User: The target is an ankyrin repeat domain-containing protein from Nocardiaceae, possibly one domain of a longer protein. Its sequence: MTEPTPSDLTALRARAAGGDQDAIDELVEQGTVDDLRSLAAAGNSDAVDMLVERAGEREDRDELQRLAAGGSQDAADILEELDG
The starting binder is an antibody Fv, VH then VL: VH: QVQLQQSDAELVKPGASVKISCKASGYTFTKHWMHWAKQKPEQGLEWIGYIAIKDGDTKYNEKFKGKATLTADKSSSTAYMQLNSLTSEDSAVYFCKRPPPSHWGQGTTLTVSS VL: DIQMTQSPASLSVSVGETVTITCRASENIRYRLAWYQQKQGKSPQLLVYAASSLADGVPSRFSGSGSGTQYSLKINSLQSEDFGSYYCQHRYNSILTFGGGTRLEIK

Computed backbone of the complex, before any changes:
């Protein structure tokens, strides 16, 4: 699968805003960090899981701390691994 | 940049022990755990265990309890894996691996030959 | 314990073809999946993390997808440098679980 173009994401965002669950699911897999943060804020647990995995590989400690404070045990575990 | 430099290949006799090293550079050694994995020729990867460098806590795959012992020396930024009571089944390439952000050592080939 | 079943075990393909490798998990692994490429005699190299995110420097002909229990790595327009072995890896509770691997041979 190639990386989505900006217009592809625009279409997905419009459909997701309308409540299309297939678009929401696709946005979790292909969206930007900002897309994922918006979905996570709206209660999407898959978006939280995706943010955690991306933050771990990027060594984004600030994001991991925010996700752990928000209740993600996986984020807390990864943060522990990053602190030795 | 991050580098995990492992010790040279070993040729040993059955029944012996060996200690493989993994020297870390390019990051704060105590800020990341270290994993170890085994790869037999023409076969897949097996997770051996990890060591939490800061406090020395370890966890082992059940298959490797009693076979492998993981340690670390903070002053030299080096992780170690000792393998005991070697048999031909222990002949493999062994890797150290940092958890995300992921990095692997170059591998250490162990040959156990009678 | 999580079981990771990777298929196919091996594959012979020509340059320019498209290849798909799959990993099936015994339970929902929630995107906690990475793909590695390992060339003969070398250490594994990260291709994809978080199921679908390309690692830095990885060509766009590689892509990962999937959710729940089934994940895939796709290689479009296969190049001669893509031969080697591919592994999926699951991470949970600091335990690593590897798929059995796929050996990709170039015809």
């Amino acid at each position: 699968m190639t990386e989505p173009t900006p217009s592809d994401l625009t279409a997905l965002r419009a459909r997701a805003a309308g409540g299309d669950q297939d678009a929401i699911d696709e946005l979790v897999e292909q969206g930007t960090v900002d897309d994922l943060r918006s979905l996570a804020a709206a209660g999407n647990s898959d978006a939280v899981d995706m943010l955690v995995e991306r933050a771990g590989e990027r060594e984004d400690r600030d994001e991991l701390q925010r996700l752990a404070a928000g209740g993600s045990q996986d984020a807390a575990d990864i943060l522990e691994e990053l602190d030795g | 940049q991050v580098q995990l430099q492992q010790s040279d290949a070993e040729l040993v006799k059955p029944g012996a022990s060996v200690k493989i090293s993994c020297k870390a550079s390019g990051y704060t050694f105590t800020k990341h755990w270290m994993h170890w994995a085994k790869q037999k020729p023409e076969q897949g990867l097996e997770w051996i265990g990890y060591i939490a460098i800061k406090d020395g806590d370890t966890k082992y795959n059940e298959k490797f309890k009693g076979k492998a012992t993981l340690t670390a020396d903070k002053s030299s930024s080096t992780a170690y894996m000792q393998l005991n009571s070697l048999t031909s089944e222990d002949s493999a390439v062994y890797f150290c691996k940092r958890p995300p952000p992921s990095h692997w050592g170059q591998g250490t080939t162990l040959t156990v030959s009678s | 314990d999580i079981q990771m079943t990777q298929s196919p075990a091996s594959l012979s393909v020509s340059v320019g073809e498209t290849v798909t490798i799959t990993c099936r998990a015994s339970e929902n692994i929630r995107y906690r999946l990475a793909w590695y490429q390992q060339k003969q005699g070398k250490s594994p190299q990260l291709l994809v993390y978080a199921a679908s995110s390309l690692a830095d420097g990885v060509p766009s002909r590689f892509s990962g997808s999937g959710s729940g229990t089934q994940y895939s790595l796709k290689i479009n327009s296969l190049q001669s440098e893509d031969f080697g072995s591919y592994y999926c890896q699951h991470r949970y509770n600091s335990i690593l679980t590897f798929g059995g691997g796929t050996r990709l041979e170039i015809k």
Where on the target does this antibody sit?

Model: On a mostly helical face with two characters. One is strongly acidic: E53, E57, E59, D74 and E81 all meet the antibody. The other is greasier, with V28, M50 and I78, and R54 and R58 add some positive charge. I use H: and L: for the binder's heavy and light chains, each numbered sequentially from its first residue; residues without a prefix belong to the target.

In the starting model, H:W33 lies against E80, E81 and G84, while H:P100, H:P101 and H:S102 meet E57 and E59. On the light chain, L:Y31 covers V28, D46 and M50, and L:R32 and L:R91 form salt bridges with the acids. The structures and the outcomes alike are computed from predicted interfaces; nothing has been measured.

User: Take the double mutant H:P99A+L:S94E first. H:P99 is in CDR-H3 and L:S94 in CDR-L3. How does it compare with the start?

Model: It scores far below the start, which stays the running best. Before the changes, H:P99 only brushes E81, while L:S94 hydrogen-bonds to it. Afterwards the model finds no binding arrangement it trusts, so there are no new contacts to read. A likely factor is charge: L:E94 places an acid next to the target's own acid, E81. The two changes come together, though, so neither can be blamed alone.

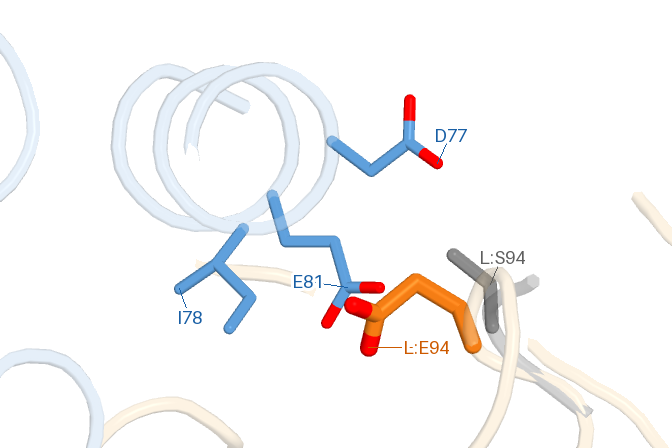
L:S94E, with the variant laid onto the earlier design's pose, near target D77, I78 and E81; the old side chain is gray, the new one orange and the target's residues blue. Here and below, any dashes link polar atoms that lie close in one sampled model; the description keeps to bonds found in a majority of the models.

User: What about H:P101R, also in CDR-H3? An arginine near E57 and E59 sounds plausible.

Model: The charge argument is reasonable, yet this mutant is predicted to be severely damaging. The proline rests against E59 in the running best; with arginine, no dependable pose emerges. Perhaps the much larger side chain doesn't fit where a compact one sat, but with no trusted contacts that remains a guess. The start is still the running best.

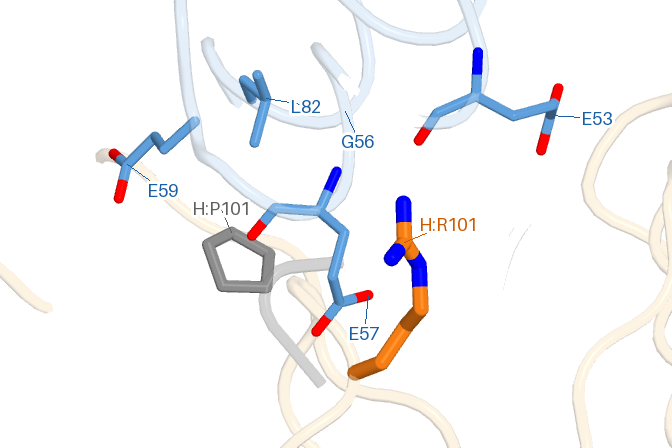
H:P101R, with the variant laid onto the earlier design's pose, near target E53, G56, E57, E59 and L82.

User: Now four changes at once: H:W33Y+H:D55T+L:R30L+L:S94R. They fall in CDR-H1, CDR-H2, CDR-L1 and CDR-L3.

Model: This mutant ranks far worse, and nothing is carried forward. In the running best, H:W33 covers E80, E81 and G84 and shares a backbone-to-backbone hydrogen bond with E81. H:D55 grazes G84, L:R30 lies against D49, and L:S94 hydrogen-bonds to E81. The mutant gives no reliable pose. L:R30L does remove a positive charge facing an acid, which may contribute, but four simultaneous changes can't be untangled.

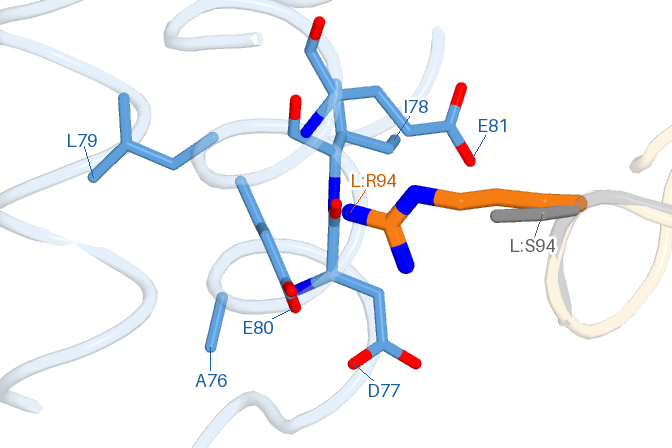
L:S94R, with the variant laid onto the earlier design's pose, near target A76, D77, I78, L79, E80 and E81.

User: Then a single change in CDR-L1, L:R32L. Does that arginine matter?

Model: In the predictions, very much: the change is strongly deleterious. L:R32 forms a salt bridge with D74 and also lies along E53. Leucine is of moderate size but carries no charge, so it can't answer either acid, which probably explains much of the loss. The model no longer settles on a credible complex, and L:R32 stays.

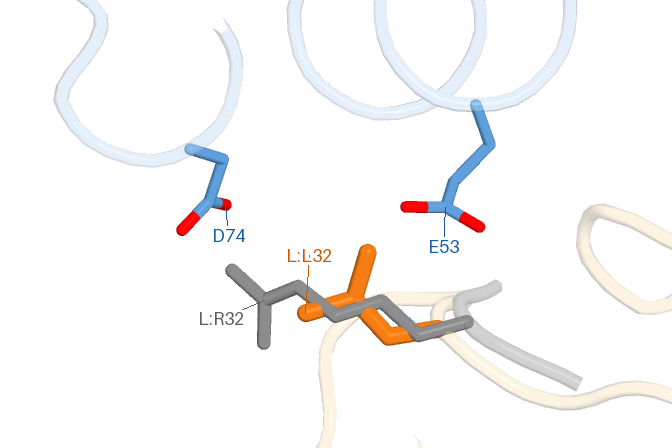
L:R32L near target E53 and D74.

User: L:D56E, in CDR-L2, keeps the charge and lengthens the side chain. Is it any different?

Model: Hardly; it is predicted to be neutral, and the running best is unchanged. L:D56 has a salt bridge with R58, whereas L:E56 holds no lasting contact with the target. Since the ranking doesn't move, that salt bridge is probably not a major support for this interface.

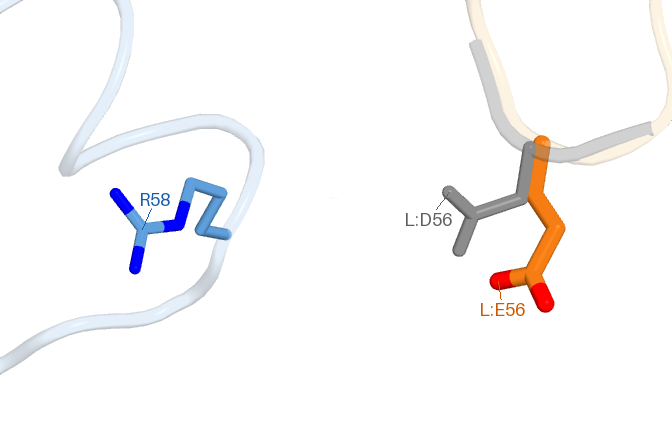
L:D56E near target R58.

User: Back to CDR-H3, with H:P99N alone.

Model: This mutant scores above the start and becomes the running best, so H:N99 is carried forward. Its own contact doesn't explain why: asparagine, like the proline before it, just skims E81. The differences appear nearby. H:H32 now hydrogen-bonds to E59 and lies against it, and H:I53 gains a backbone-to-backbone hydrogen bond with G84. In exchange, H:P100 loses its contact with E57, and H:S102 loses a hydrogen bond there. The contacts alone don't show which of these shifts counts.

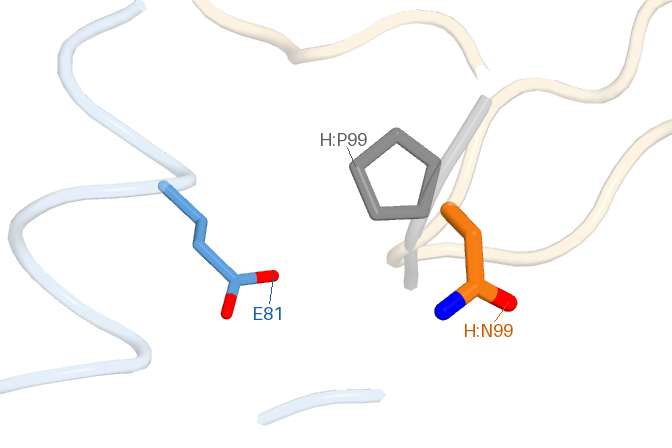
H:P99N near target E81.

User: On that new running best, what does L:Y31S do in CDR-L1?

Model: It is predicted to be highly damaging, so the tyrosine stays. L:Y31 spreads over V28, D46, D49 and M50. Serine is small and polar, and probably leaves much of that surface uncovered. No convincing pose remains.

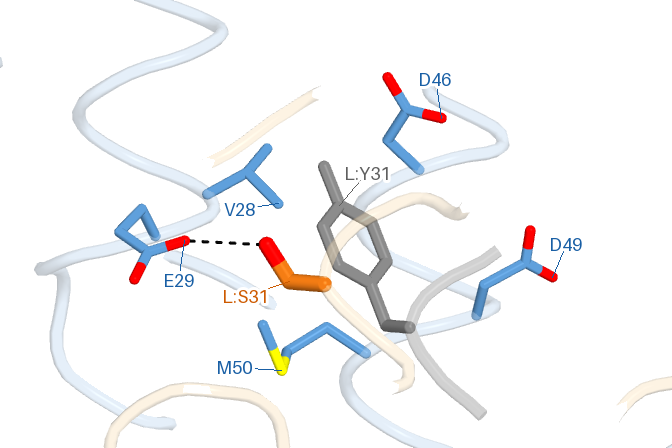
L:Y31S near target V28, E29, D46, D49 and M50.

User: How about methionine there, in a larger set: H:K31H+H:H32A+L:Y31M+L:S52N? That touches CDR-H1, CDR-L1 and CDR-L2.

Model: It ranks far below the running best, though this time there are contacts to compare. L:M31 still covers V28, D46 and M50 but drops D49. L:N52 hydrogen-bonds to the backbone of E29, which L:S52 merely brushed, and H:H31 gains contact with L82 and D83. H:H32A has a clear cost: the histidine's hydrogen bond and contact with E59 disappear, leaving alanine only grazing E81.

Elsewhere, H:R98 picks up a salt bridge with E59, while H:I53 and H:K54 both lose backbone-to-backbone hydrogen bonds with G84. Losing polar links at the heavy-chain edge may outweigh the gains, but the set can't be split into separate effects.

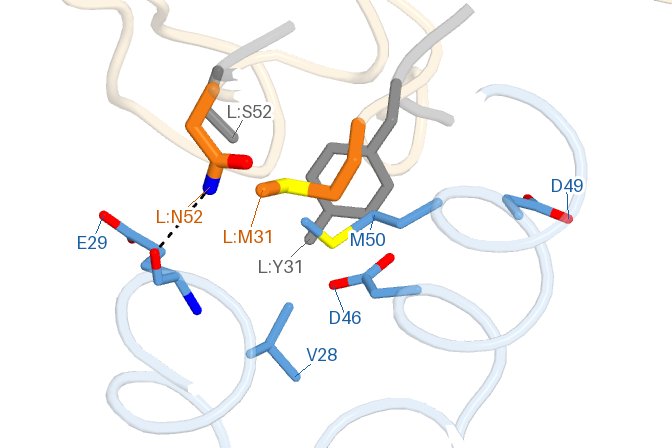
L:Y31M and L:S52N near target V28, E29, D46, D49 and M50.

User: And L:Y31F+L:R91W, in CDR-L1 and CDR-L3?

Model: Predicted affinity is about the same, and neither change is kept. L:F31 holds all four of tyrosine's neighbours: V28, D46, D49 and M50. L:R91 meets I78 in the running best; L:W91 keeps that contact and adds E81, with a hydrogen bond to it. The pair suggests that an aromatic ring at L:31 matters more than its hydroxyl, although a gain at one position could be hiding a loss at the other.

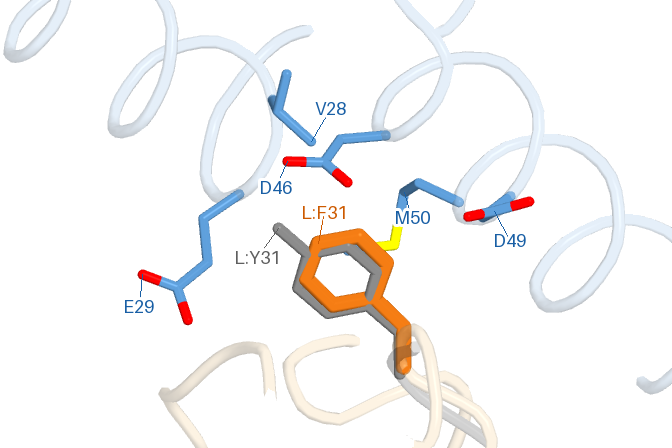
L:Y31F near target V28, E29, D46, D49 and M50.

User: Next is H:D55N+H:P100Y, one change in CDR-H2 and one in CDR-H3.

Model: This mutant is predicted to be advantageous and becomes the running best, carrying H:N55 and H:Y100 alongside H:N99. H:P100 already sits against G56, E81 and L82; H:Y100 keeps those and reaches I78 too. H:H35 also gains a hydrogen bond to E81. H:N55, like the aspartate before it, scarcely meets G84. The larger aromatic surface at H:100 is the more visible difference, but the two changes aren't separated here.

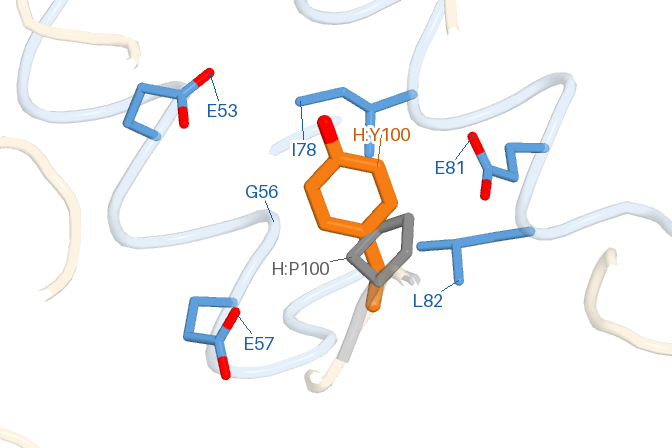
H:P100Y near target E53, G56, E57, I78, E81 and L82.

User: Would a larger side chain also suit CDR-H2, as in H:A52L?

Model: No, it scores far below the running best. H:A52 only skirts G84, and H:L52 has no persistent contact of its own. The harm shows around it: H:W33 loses E80 and G84, and H:H35 loses its hydrogen bond to E81. H:Y100 does gain E57, and L:Y49 gains contact with R58. The added bulk may push the neighbouring residues out of place, so the small alanine remains.

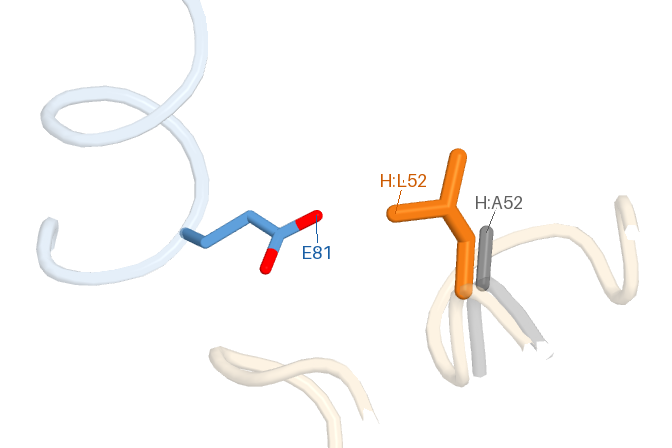
H:A52L, with the old binder laid onto the new pose, near target E81.

User: H:P101 has been seen with arginine. What about H:P101G?

Model: Glycine is predicted to be tolerated, with no real change in rank, so proline stays for now. H:P101 rests against E57 and E59; H:G101 gives up that contact but forms a hydrogen bond to E57 through its own backbone. H:R98 gains a salt bridge with E59, and H:N99 and H:Y100 gain hydrogen bonds to E81. Against that, H:W33 loses E80 and H:H35 loses its hydrogen bond to E81. Gains and losses appear roughly balanced.

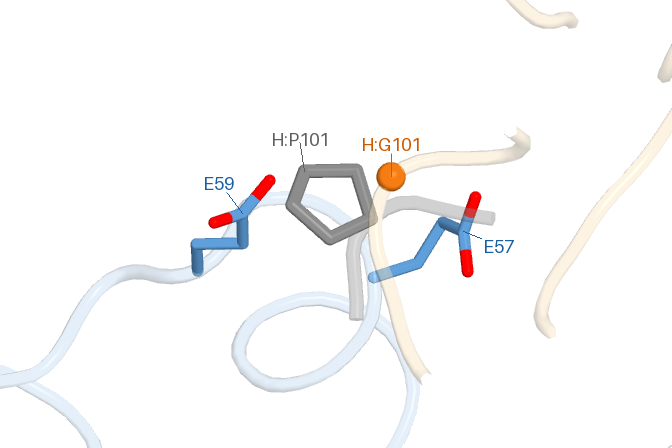
H:P101G near target E57 and E59.

User: And L:S52V in CDR-L2?

Model: Also neutral by prediction, and not carried forward. Serine only brushes E29 and M50, while valine makes fuller contact with both. That modest extra greasy surface apparently adds too little to shift the ranking.

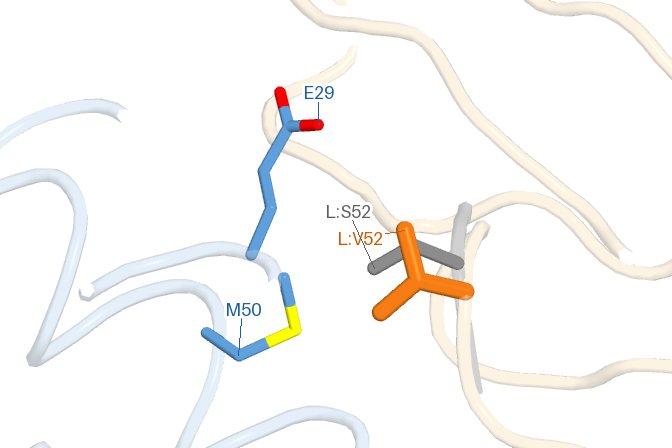
L:S52V near target E29 and M50.

User: Now H:P101G returns with three light-chain changes: H:P101G+L:Y31W+L:S52R+L:S53F.

Model: The combination ranks better and is the new running best, so all four changes are carried forward. L:R52 hydrogen-bonds to the backbone of V28, E29 and G31 and lies along E29, Q30 and M50. L:F53 covers V33, M50 and R54, where L:S53 only grazed R54. L:W31 keeps V28, D46 and M50 but loses D49.

H:G101 again makes its backbone hydrogen bond to E57, H:R98 its salt bridge with E59, and L:R30 gains one with D46. The heavy chain gives up some contacts at E80, E81 and G84. H:P101G was neutral by itself, so the improvement probably depends on the light-chain changes, alone or in combination. Which one matters most isn't resolved.

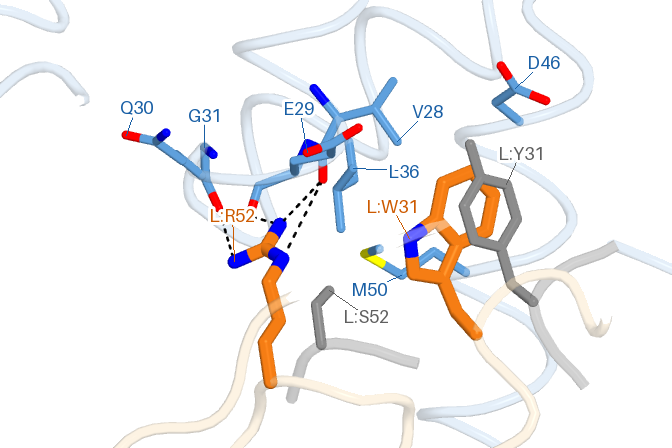
L:Y31W and L:S52R near target V28, E29, Q30, G31, L36, D46 and M50.

User: What happens with H:T30E+H:Y100F+H:S102I+L:Y49L? These sit in CDR-H1, CDR-H3 twice, and the light-chain framework.

Model: It ranks worse, so the running best holds. H:F100 keeps tyrosine's neighbours and adds E57 and E59, but loses the hydrogen bond to E81. H:I102 loses the backbone hydrogen bond that H:S102 made to E57. L:L49 still covers R54, E57 and R58 without tyrosine's hydrogen bond to R58, and H:E30 hardly meets G84.

H:H32 and H:G101 also lose hydrogen bonds to E59 and E57, while H:N99 gains one to E81. The overall loss of polar links plausibly explains the drop, but this mutant doesn't show which change is responsible.

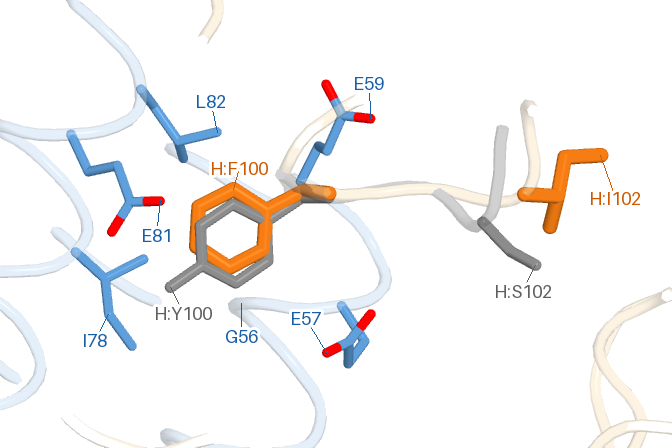
H:Y100F and H:S102I near target G56, E57, E59, I78, E81 and L82.

User: Does H:Y100F alone account for it?

Model: Probably not: by itself it is predicted to be neutral. H:F100 loses the hydrogen bond to E81 but keeps G56, I78, E81 and L82. L:R91 moves its salt bridge from E57 to E53. The ring's contacts therefore seem to matter more than the hydroxyl. Tyrosine stays, as phenylalanine is no better.

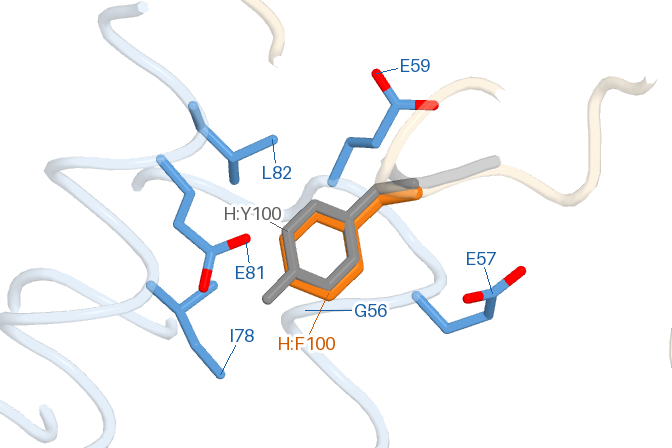
H:Y100F near target G56, E57, E59, I78, E81 and L82.

User: Which design is the overall best, then?

Model: The one carrying H:D55N, H:P99N, H:P100Y, H:P101G, L:Y31W, L:S52R and L:S53F. It is predicted to rank far better than the start, with a confidently modelled interface. VH then VL: VH: QVQLQQSDAELVKPGASVKISCKASGYTFTKHWMHWAKQKPEQGLEWIGYIAIKNGDTKYNEKFKGKATLTADKSSSTAYMQLNSLTSEDSAVYFCKRNYGSHWGQGTTLTVSS VL: DIQMTQSPASLSVSVGETVTITCRASENIRWRLAWYQQKQGKSPQLLVYAARFLADGVPSRFSGSGSGTQYSLKINSLQSEDFGSYYCQHRYNSILTFGGGTRLEIK

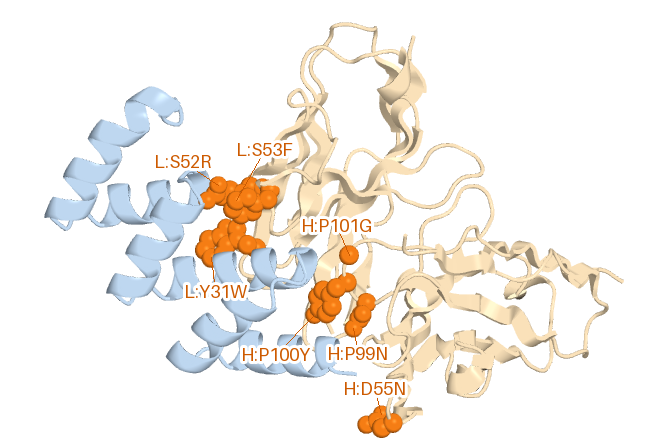
The whole final complex, with the target pale blue, the binder pale orange and the side chains that differ from the start as orange spheres.

User: So what does this target want from a binder?

Model: The predictions favor positive charge against its acids and broad side chains over its greasier patches.

Keep arginine at L:32, facing E53 and D74; leucine alone there is heavily penalised. L:R30 and H:R98 also pair with acids in the best design, though neither is tested alone. L:91 looks more flexible, since tryptophan was tolerated there alongside L:Y31F.

At L:31, favor an aromatic over V28, D46 and M50: serine fails alone, and methionine appears only in a failing set. At H:100, tyrosine or phenylalanine suits G56, I78, E81 and L82. L:R52 and L:F53 look promising near V28 to G31 and around V33, M50 and R54, but their support comes from a combination.

Keep H:52 small, and H:101 compact: glycine is tolerated there, arginine is not. H:N99 is favored over proline, for reasons the contacts leave open. Be wary of adding acids beside E81, and of giving up several polar links at once, as at H:32, H:102 and L:49, where the evidence comes only from grouped changes.